Researcher: How does a binder grip a helical surface where greasy side chains lie among charged ones? That is the problem at this site on a bacterial L-2-amino-thiazoline-4-carboxylic acid hydrolase.

The target: MTGKPTNKLLYDAIKDRGTAYLMVFRELKARYGEDEAKDVMRSASRAHGLHIGRSLADCAPRDFQCMARGFAKSPDDGSVFCPDIRRLDSTCLEVKMMACPIKDAWVEAGCSEAEIITLLYCASALDEATLEAAGFDYEIELWSPGQEGCCLTRITEKTNL

The starting minibinder, 92 residues long: MSVLGKAMASKTAEEEEKYLEKLMKKLEESDYYEDFGKSIKRLQKKSDPKEFEETKQLIKMIMKAFATPGLIEALADDEDDIEELKELLGLN

Backbone model:
């Protein structure tokens, strides 16, 4: 099943966040250049992610069922991002987001594929900080042209060695 | 009563500037916003004063774009402060 959001109010609210991301990024880039715009956008996204991730810290070190409910299916039990859980076992959670209202805002605004990839790089700092604060290791594969859906995230127990 | 809570009914430009300076200090002291505060300080050092005045309006837009209710409440000292932060950021 292709991921189709079913909570329109929440989908539209998150899409408005995507529109704001784009407008702020372009203004920062125009004033300070692309490297500074990326830094500012990522540091702001990390603030949001740290707040979210601290609420997930009880899932650490290896409760991937907890992370599936609290991270992968957030918000609203997967009704917005339409997560495709590709692996969920005692060692790993792997999830592909089949919808992304934030990316949809950028597509509808007519952003180039290169700009969309840059904006995803910026916005992914939210998930990085979330997973760090929750106490997990992770790999995030950003969306690339030709893929369905959006980013793929793999979550594993944090290595302390 | 918080310092932020006292600033809202009518403001001169001087009062608004002082209020924004207090917001910047809260951002630097917050565990959640520490990296963002450092980024903004770096922009301030790279900017002439006119450029940075325009950047202050961008800080408000950035805070509005990335803020969630829980995160704004984490910056606030009390409920009056929450209301005034929301008004400052246009989150009414």
């Amino acid at each position: 099943m292709t991921g189709k959001p079913t909570n329109k109010l929440l989908y539209d609210a998150i899409k408005d966040r995507g529109t704001a991301y784009l407008m702020v990024f372009r203004e920062l880039k125009a004033r300070y250049g692309e490297d500074e715009a990326k830094d500012v956008m990522r540091s702001a996204s990390r603030a949001h992610g740290l707040h979210i991730g601290r609420s997930l810290a009880d899932c650490a070190p290896r409760d991937f069922q907890c992370m599936a409910r609290g991270f992968a299916k957030s918000p609203d039990d997967g009704s917005v991002f339409c997560p495709d859980i590709r692996r969920l076992d005692s060692t790993c959670l792997e999830v592909k987001m089949m919808a992304c209202p934030i990316k949809d805002a950028w597509v509808e605004a007519g952003c180039s594929e290169a700009e969309i990839i840059t904006l995803l790089y910026c916005a992914s700092a939210l998930d990085e900080a979330t997973l760090e604060a929750a106490g997990f290791d992770y790999e995030i594969e950003l969306w690339s042209p030709g893929q369905e859906g959006c980013c793929l995230t793999r979550i594993t127990e944090k290595t302390n060695l | 009563m918080s310092v932020l809570g006292k600033a809202m009914a009518s403001k001169t430009a001087e009062e608004e500037e002082k209020y924004l300076e207090k917001l910047m200090k809260k951002l630097e002291e917050s565990d959640y916003y520490e990296d963002f505060g450092k980024s903004i300080k770096r922009l301030q050092k790279k900017s002439d004063p006119k450029e940075f005045e325009e950047t202050k309006q961008l800080i408000k837009m950035i805070m509005k774009a990335f803020a969630t209710p829980g995160l704004i409440e984490a910056l606030a000292d009390d409920e009056d402060d929450i209301e005034e932060l929301k008004e400052l950021l246009g989150l009414n």

Modeller: The structures and outcomes here are all computed, and none has been checked by experiment. The binder faces the site mainly with its third and fourth helices and neighbouring loops.

Researcher: Weaker or stronger: the binder with lysine in place of Arg42?

Modeller: Neither, by prediction. From helix 3, arginine forms salt bridges with the target's Glu36 and Asp39. Lysine keeps only the Asp39 bridge, which apparently suffices. Arg42 stays.

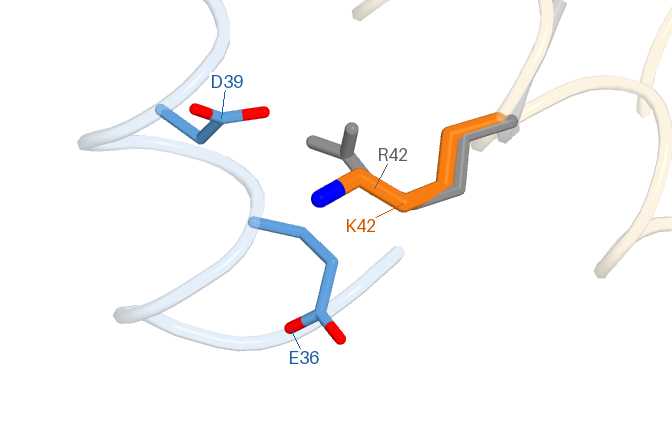
Lysine (orange) in place of Arg42 (gray), with the target's Glu36 and Asp39 (blue). Throughout, dashed lines are the polar contacts of just the one model drawn; the discussion ignores those that don't recur across predictions.

Researcher: What does arginine in place of Tyr33 do to the strength of the complex?

Modeller: Weakens it, in the model. This loop tyrosine rests on the target's Ala47, and the variant has no reliable pose. A flexible, charged chain may cover that methyl group poorly.

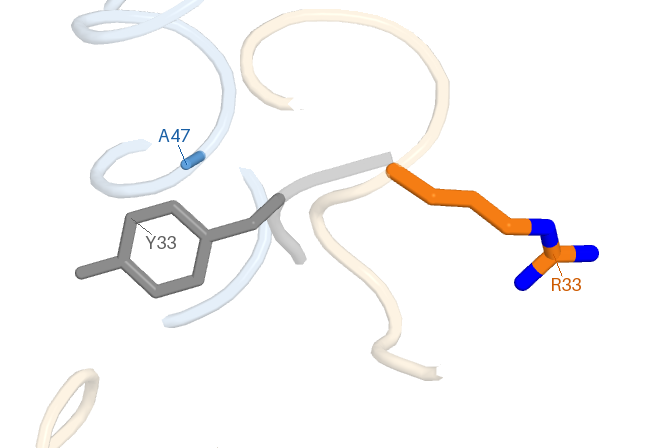
Arginine in place of Tyr33, overlaid on the earlier pose, with target Ala47.

Researcher: Does the variant with tyrosine in place of Lys46 outperform the running best?

Modeller: No, it is predicted to underperform badly. Lys46, on helix 3, pairs with the target's Glu36. A neutral ring cannot supply that charge, which may be why the variant's placement becomes uncertain.

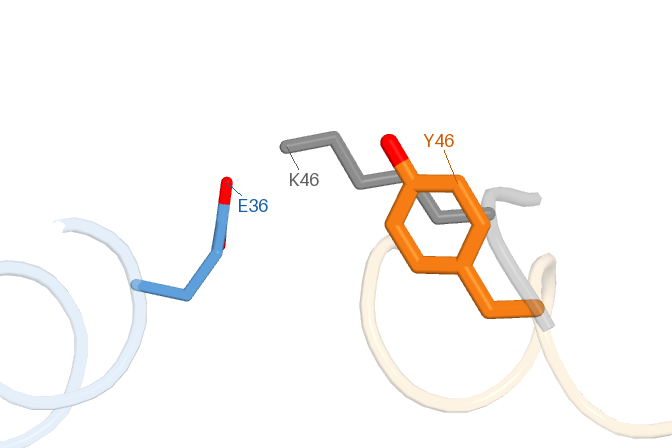
Tyrosine in place of Lys46, with target Glu36.

Researcher: Is binding impaired by glutamate in place of Gly70?

Modeller: Not at all; predicted binding is enhanced. Glycine, in helix 5, only grazes the target's His51, whereas glutamate lies against it, plausibly supplying missing surface. Other contacts shift too: the binder's Tyr33 reaches His51, while its Asp35 and Glu54 lose salt bridges. This becomes the running best.

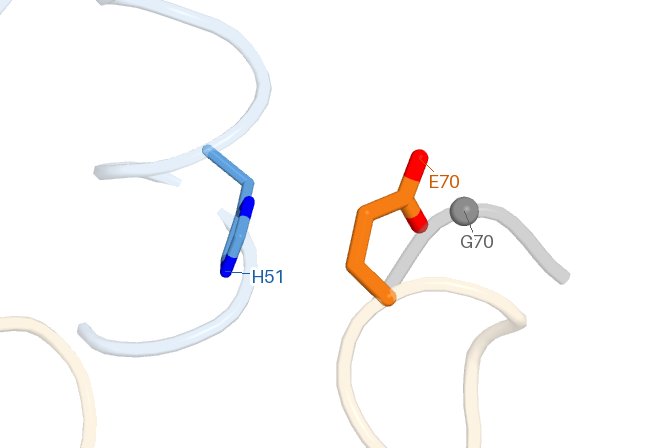
Glutamate in place of Gly70, with target His51.

Researcher: Would tryptophan in place of Ile62 likely compromise the binder's hold?

Modeller: Yes, severely, the model suggests. Ile62, on helix 4, nestles against the target's Leu28 and Val40. Tryptophan leaves no dependable pose, probably because its double ring is too bulky there.

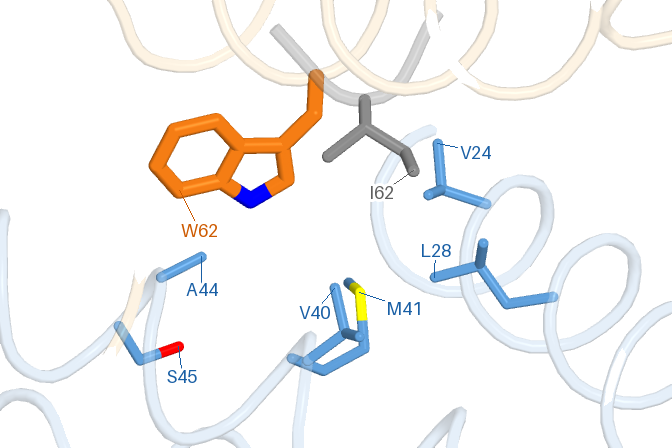
Tryptophan in place of Ile62, with target residues including Val24, Leu28 and Val40.

Researcher: Is the variant with methionine in place of Glu16 a poorer binder than the running best?

Modeller: No, it is predicted to be a better one, and it is carried forward. Neither residue makes lasting target contact from helix 2, so any effect is presumably indirect. The binder's Glu70 gains a hydrogen bond to target His51, while its Tyr33 and Leu43 lose some packing.

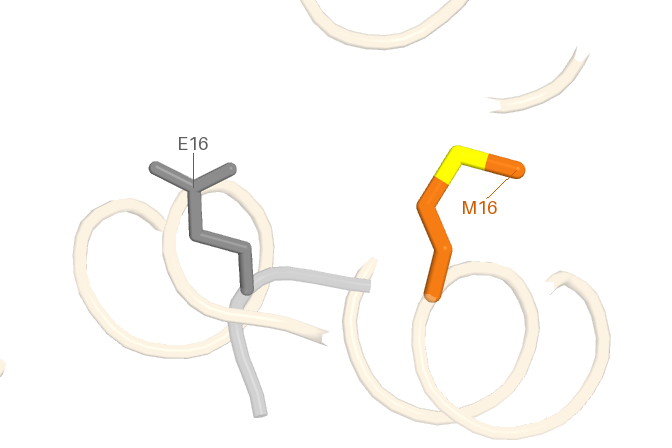
Methionine in place of Glu16, with the old binder overlaid on the new pose and no target residue nearby.

Researcher: Weaker or stronger with tyrosine in place of Phe36?

Modeller: Much weaker, as computed. Phe36, on helix 3, sits against the target's Ser43 and Ala44, and the variant cannot be placed with confidence. The added hydroxyl may lack room or a partner.

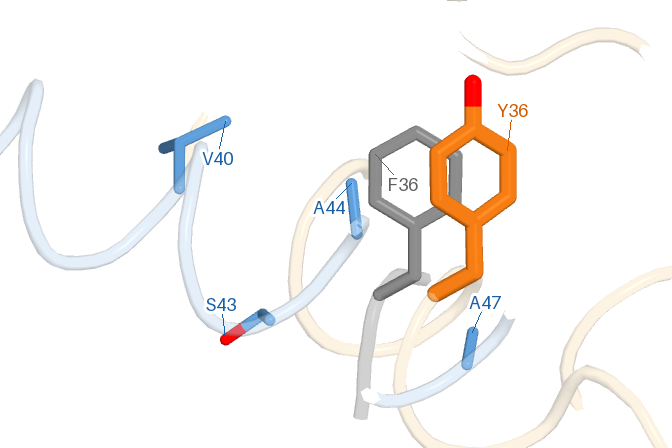
Tyrosine in place of Phe36, with target Val40, Ser43, Ala44 and Ala47.

Researcher: What does glycine in place of Glu70, restoring the original residue, do to the complex?

Modeller: It sharply weakens predicted binding and leaves the pose in doubt. Glycine has no side chain to pack on or hydrogen-bond with the target's His51, supporting the idea that this contact matters. Glu70 stays.

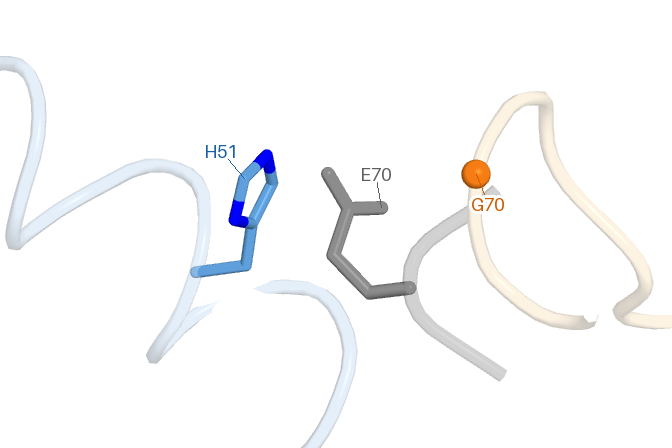
Glycine in place of Glu70, overlaid on the earlier pose, with target His51.

Researcher: Does isoleucine in place of Ala65 outperform the running best?

Modeller: No, it falls far behind in the predictions. Ala65, on helix 4, just brushes the target's Arg17, Ala20, Tyr21 and Val24. Isoleucine yields no trustworthy pose, so the gap may be too shallow for a branched side chain.

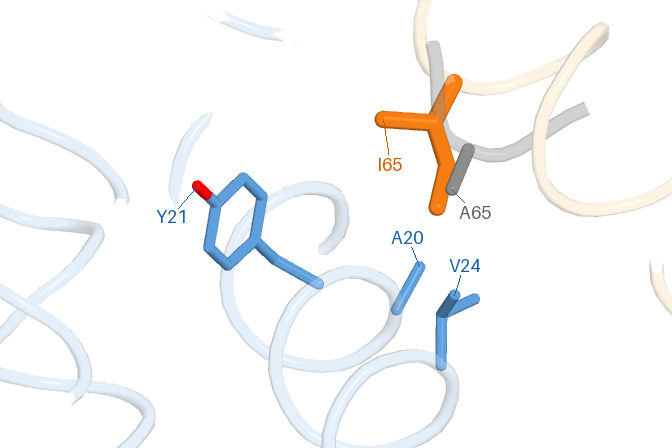
Isoleucine in place of Ala65, with target Ala20, Tyr21 and Val24.

Researcher: Is binding impaired by tryptophan in place of Tyr33?

Modeller: Yes, modelled binding is impaired. Tryptophan still covers the target's Ala47, but the larger ring seems to shift the interface. Among other rearrangements, the binder's Asp35 regains a salt bridge to target Arg46, while its Ser47 and Glu54 lose hydrogen bonds to target Tyr32 and Arg31.

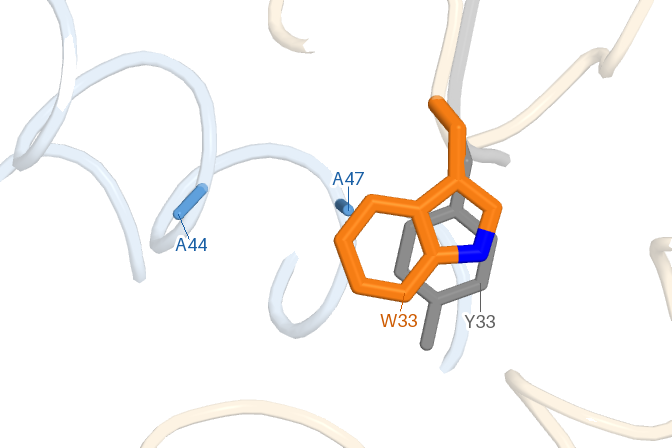
Tryptophan in place of Tyr33, with target Ala44 and Ala47.

Researcher: Would aspartate in place of Ile40 likely compromise the hold?

Modeller: Yes, a large loss is expected, with no settled pose. Ile40 has no consistent target contact, so lost contacts do not explain it. Aspartate is a poor helix former and may disturb helix 3 or the binder's core.

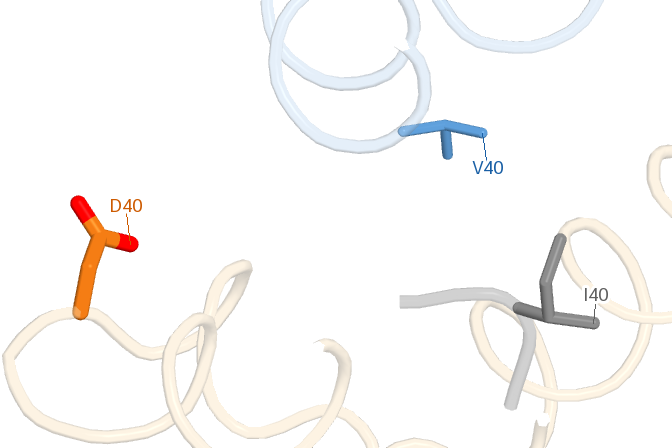
Aspartate in place of Ile40, overlaid on the earlier pose, with target Val40.

Researcher: Is the variant with glutamate in place of Leu43 a poorer binder?

Modeller: Yes, far poorer by prediction, and its position is uncertain. From helix 3, leucine presses against the target's Leu28 and Tyr32. Burying a carboxylate there, close to the target's Glu36, is probably costly.

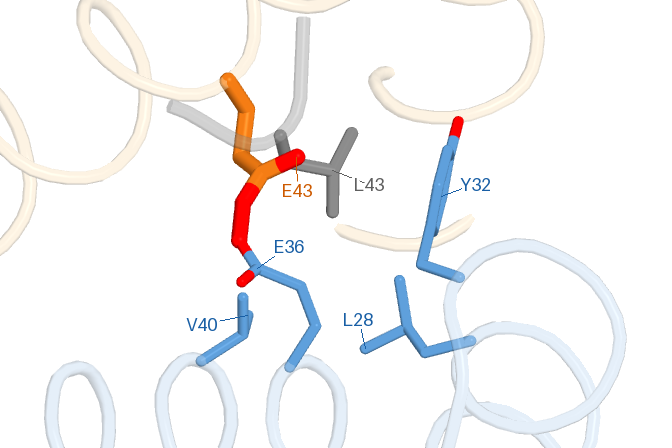
Glutamate in place of Leu43, with target Leu28, Tyr32, Glu36 and Val40.

Researcher: Weaker or stronger with glutamate in place of Asp35?

Modeller: Much weaker, in the model. Aspartate, on helix 3, hardly reaches the target's Ser43. Glutamate makes a salt bridge with target Arg46, while the binder's Leu43 loses contact with target Leu28. That trade hardly explains so large a drop, but a new salt bridge evidently guarantees nothing.

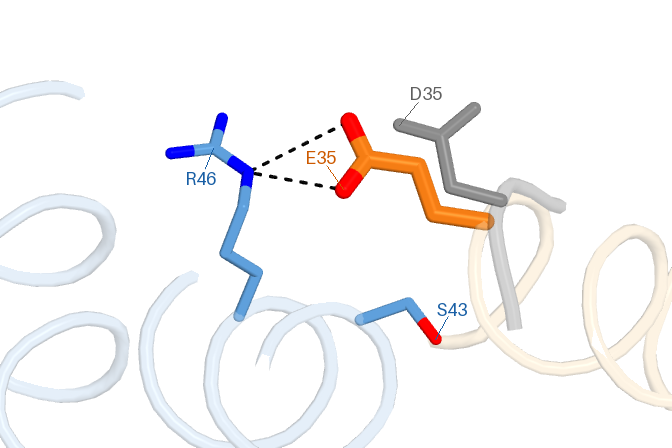
Glutamate in place of Asp35, with target Ser43 and Arg46.

Researcher: What does alanine in place of Glu87 do to the strength of the complex?

Modeller: Strengthens it, as predicted, making a new running best. Neither residue engages the target steadily from helix 6, so contacts offer no explanation. Alanine might stabilize that helix.

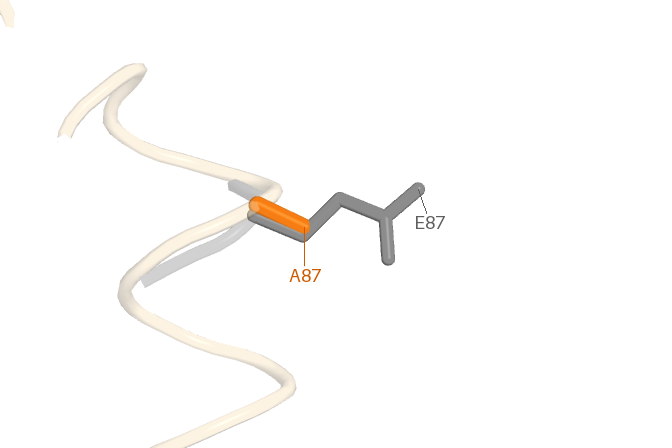
Alanine in place of Glu87, with no target residue nearby.

Researcher: Does leucine in place of Glu51 outperform the running best?

Modeller: No, its computed binding is weaker. This loop glutamate skims the target's Arg31, whereas leucine finds no steady partner. The binder's Leu58 gains contact with Arg31, and its Ala65 loses target Ala20. A loose charge attraction may have been helping.

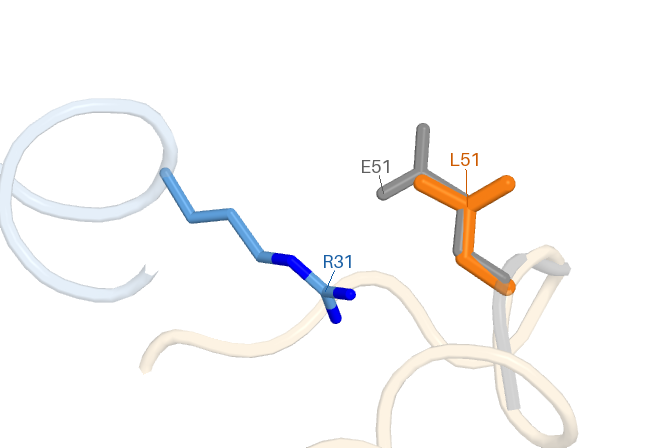
Leucine in place of Glu51, with target Arg31.

Researcher: Is binding impaired by phenylalanine in place of Tyr33?

Modeller: Yes, greatly, the model indicates, and no convincing pose emerges. Only the hydroxyl is removed, and tyrosine's packing on target Ala47 does not explain its importance. With arginine and tryptophan also losing, this position seems to need both tyrosine's size and its polar tip.

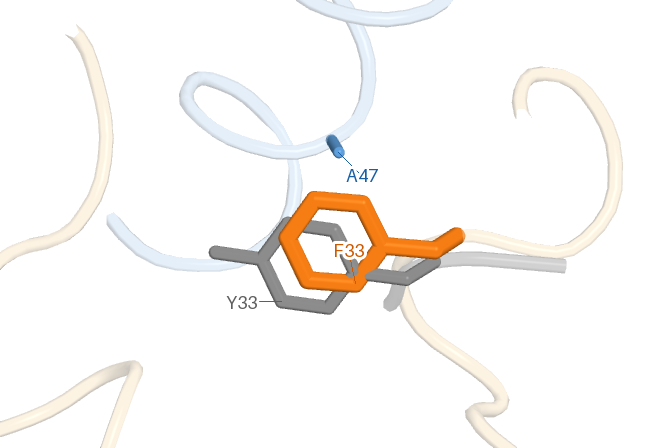
Phenylalanine in place of Tyr33, with target Ala47.

Researcher: Which design is best overall?

Modeller: The one carrying Met16, Glu70 and Ala87. It is predicted to bind far better than the start, with a confidently modelled interface.

Its sequence: MSVLGKAMASKTAEEMEKYLEKLMKKLEESDYYEDFGKSIKRLQKKSDPKEFEETKQLIKMIMKAFATPELIEALADDEDDIEELKALLGLN

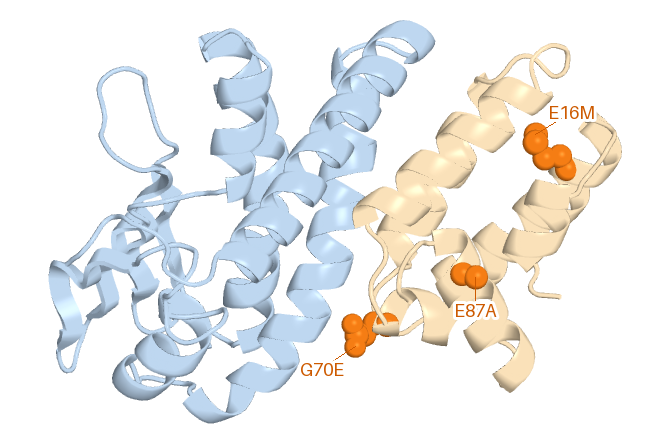
The final complex, with the target pale blue, the binder pale orange and the changed side chains as orange spheres.

Researcher: What does this target want from a binder?

Modeller: The predictions favor a closely fitted nonpolar centre: the binder's Leu43 and Ile62 against target Leu28 and Val40, Phe36 against target Ser43 and Ala44, and a small Ala65 beside target Ala20. The binder's Tyr32, Leu58, Met61 and Phe66 add packing, though no round varies them.

Around that centre, they favor positive charges at binder positions 42 and 46, facing target Asp39 and Glu36, tyrosine at 33 over target Ala47, and glutamate at 70 against target His51. The binder's Asp35, Ile40 and Glu51 are best kept despite little contact, and distant Met16 and Ala87 help for unclear reasons. The predictions argue against extra bulk or charge in the centre, and against assuming that a similar side chain is a safe substitute.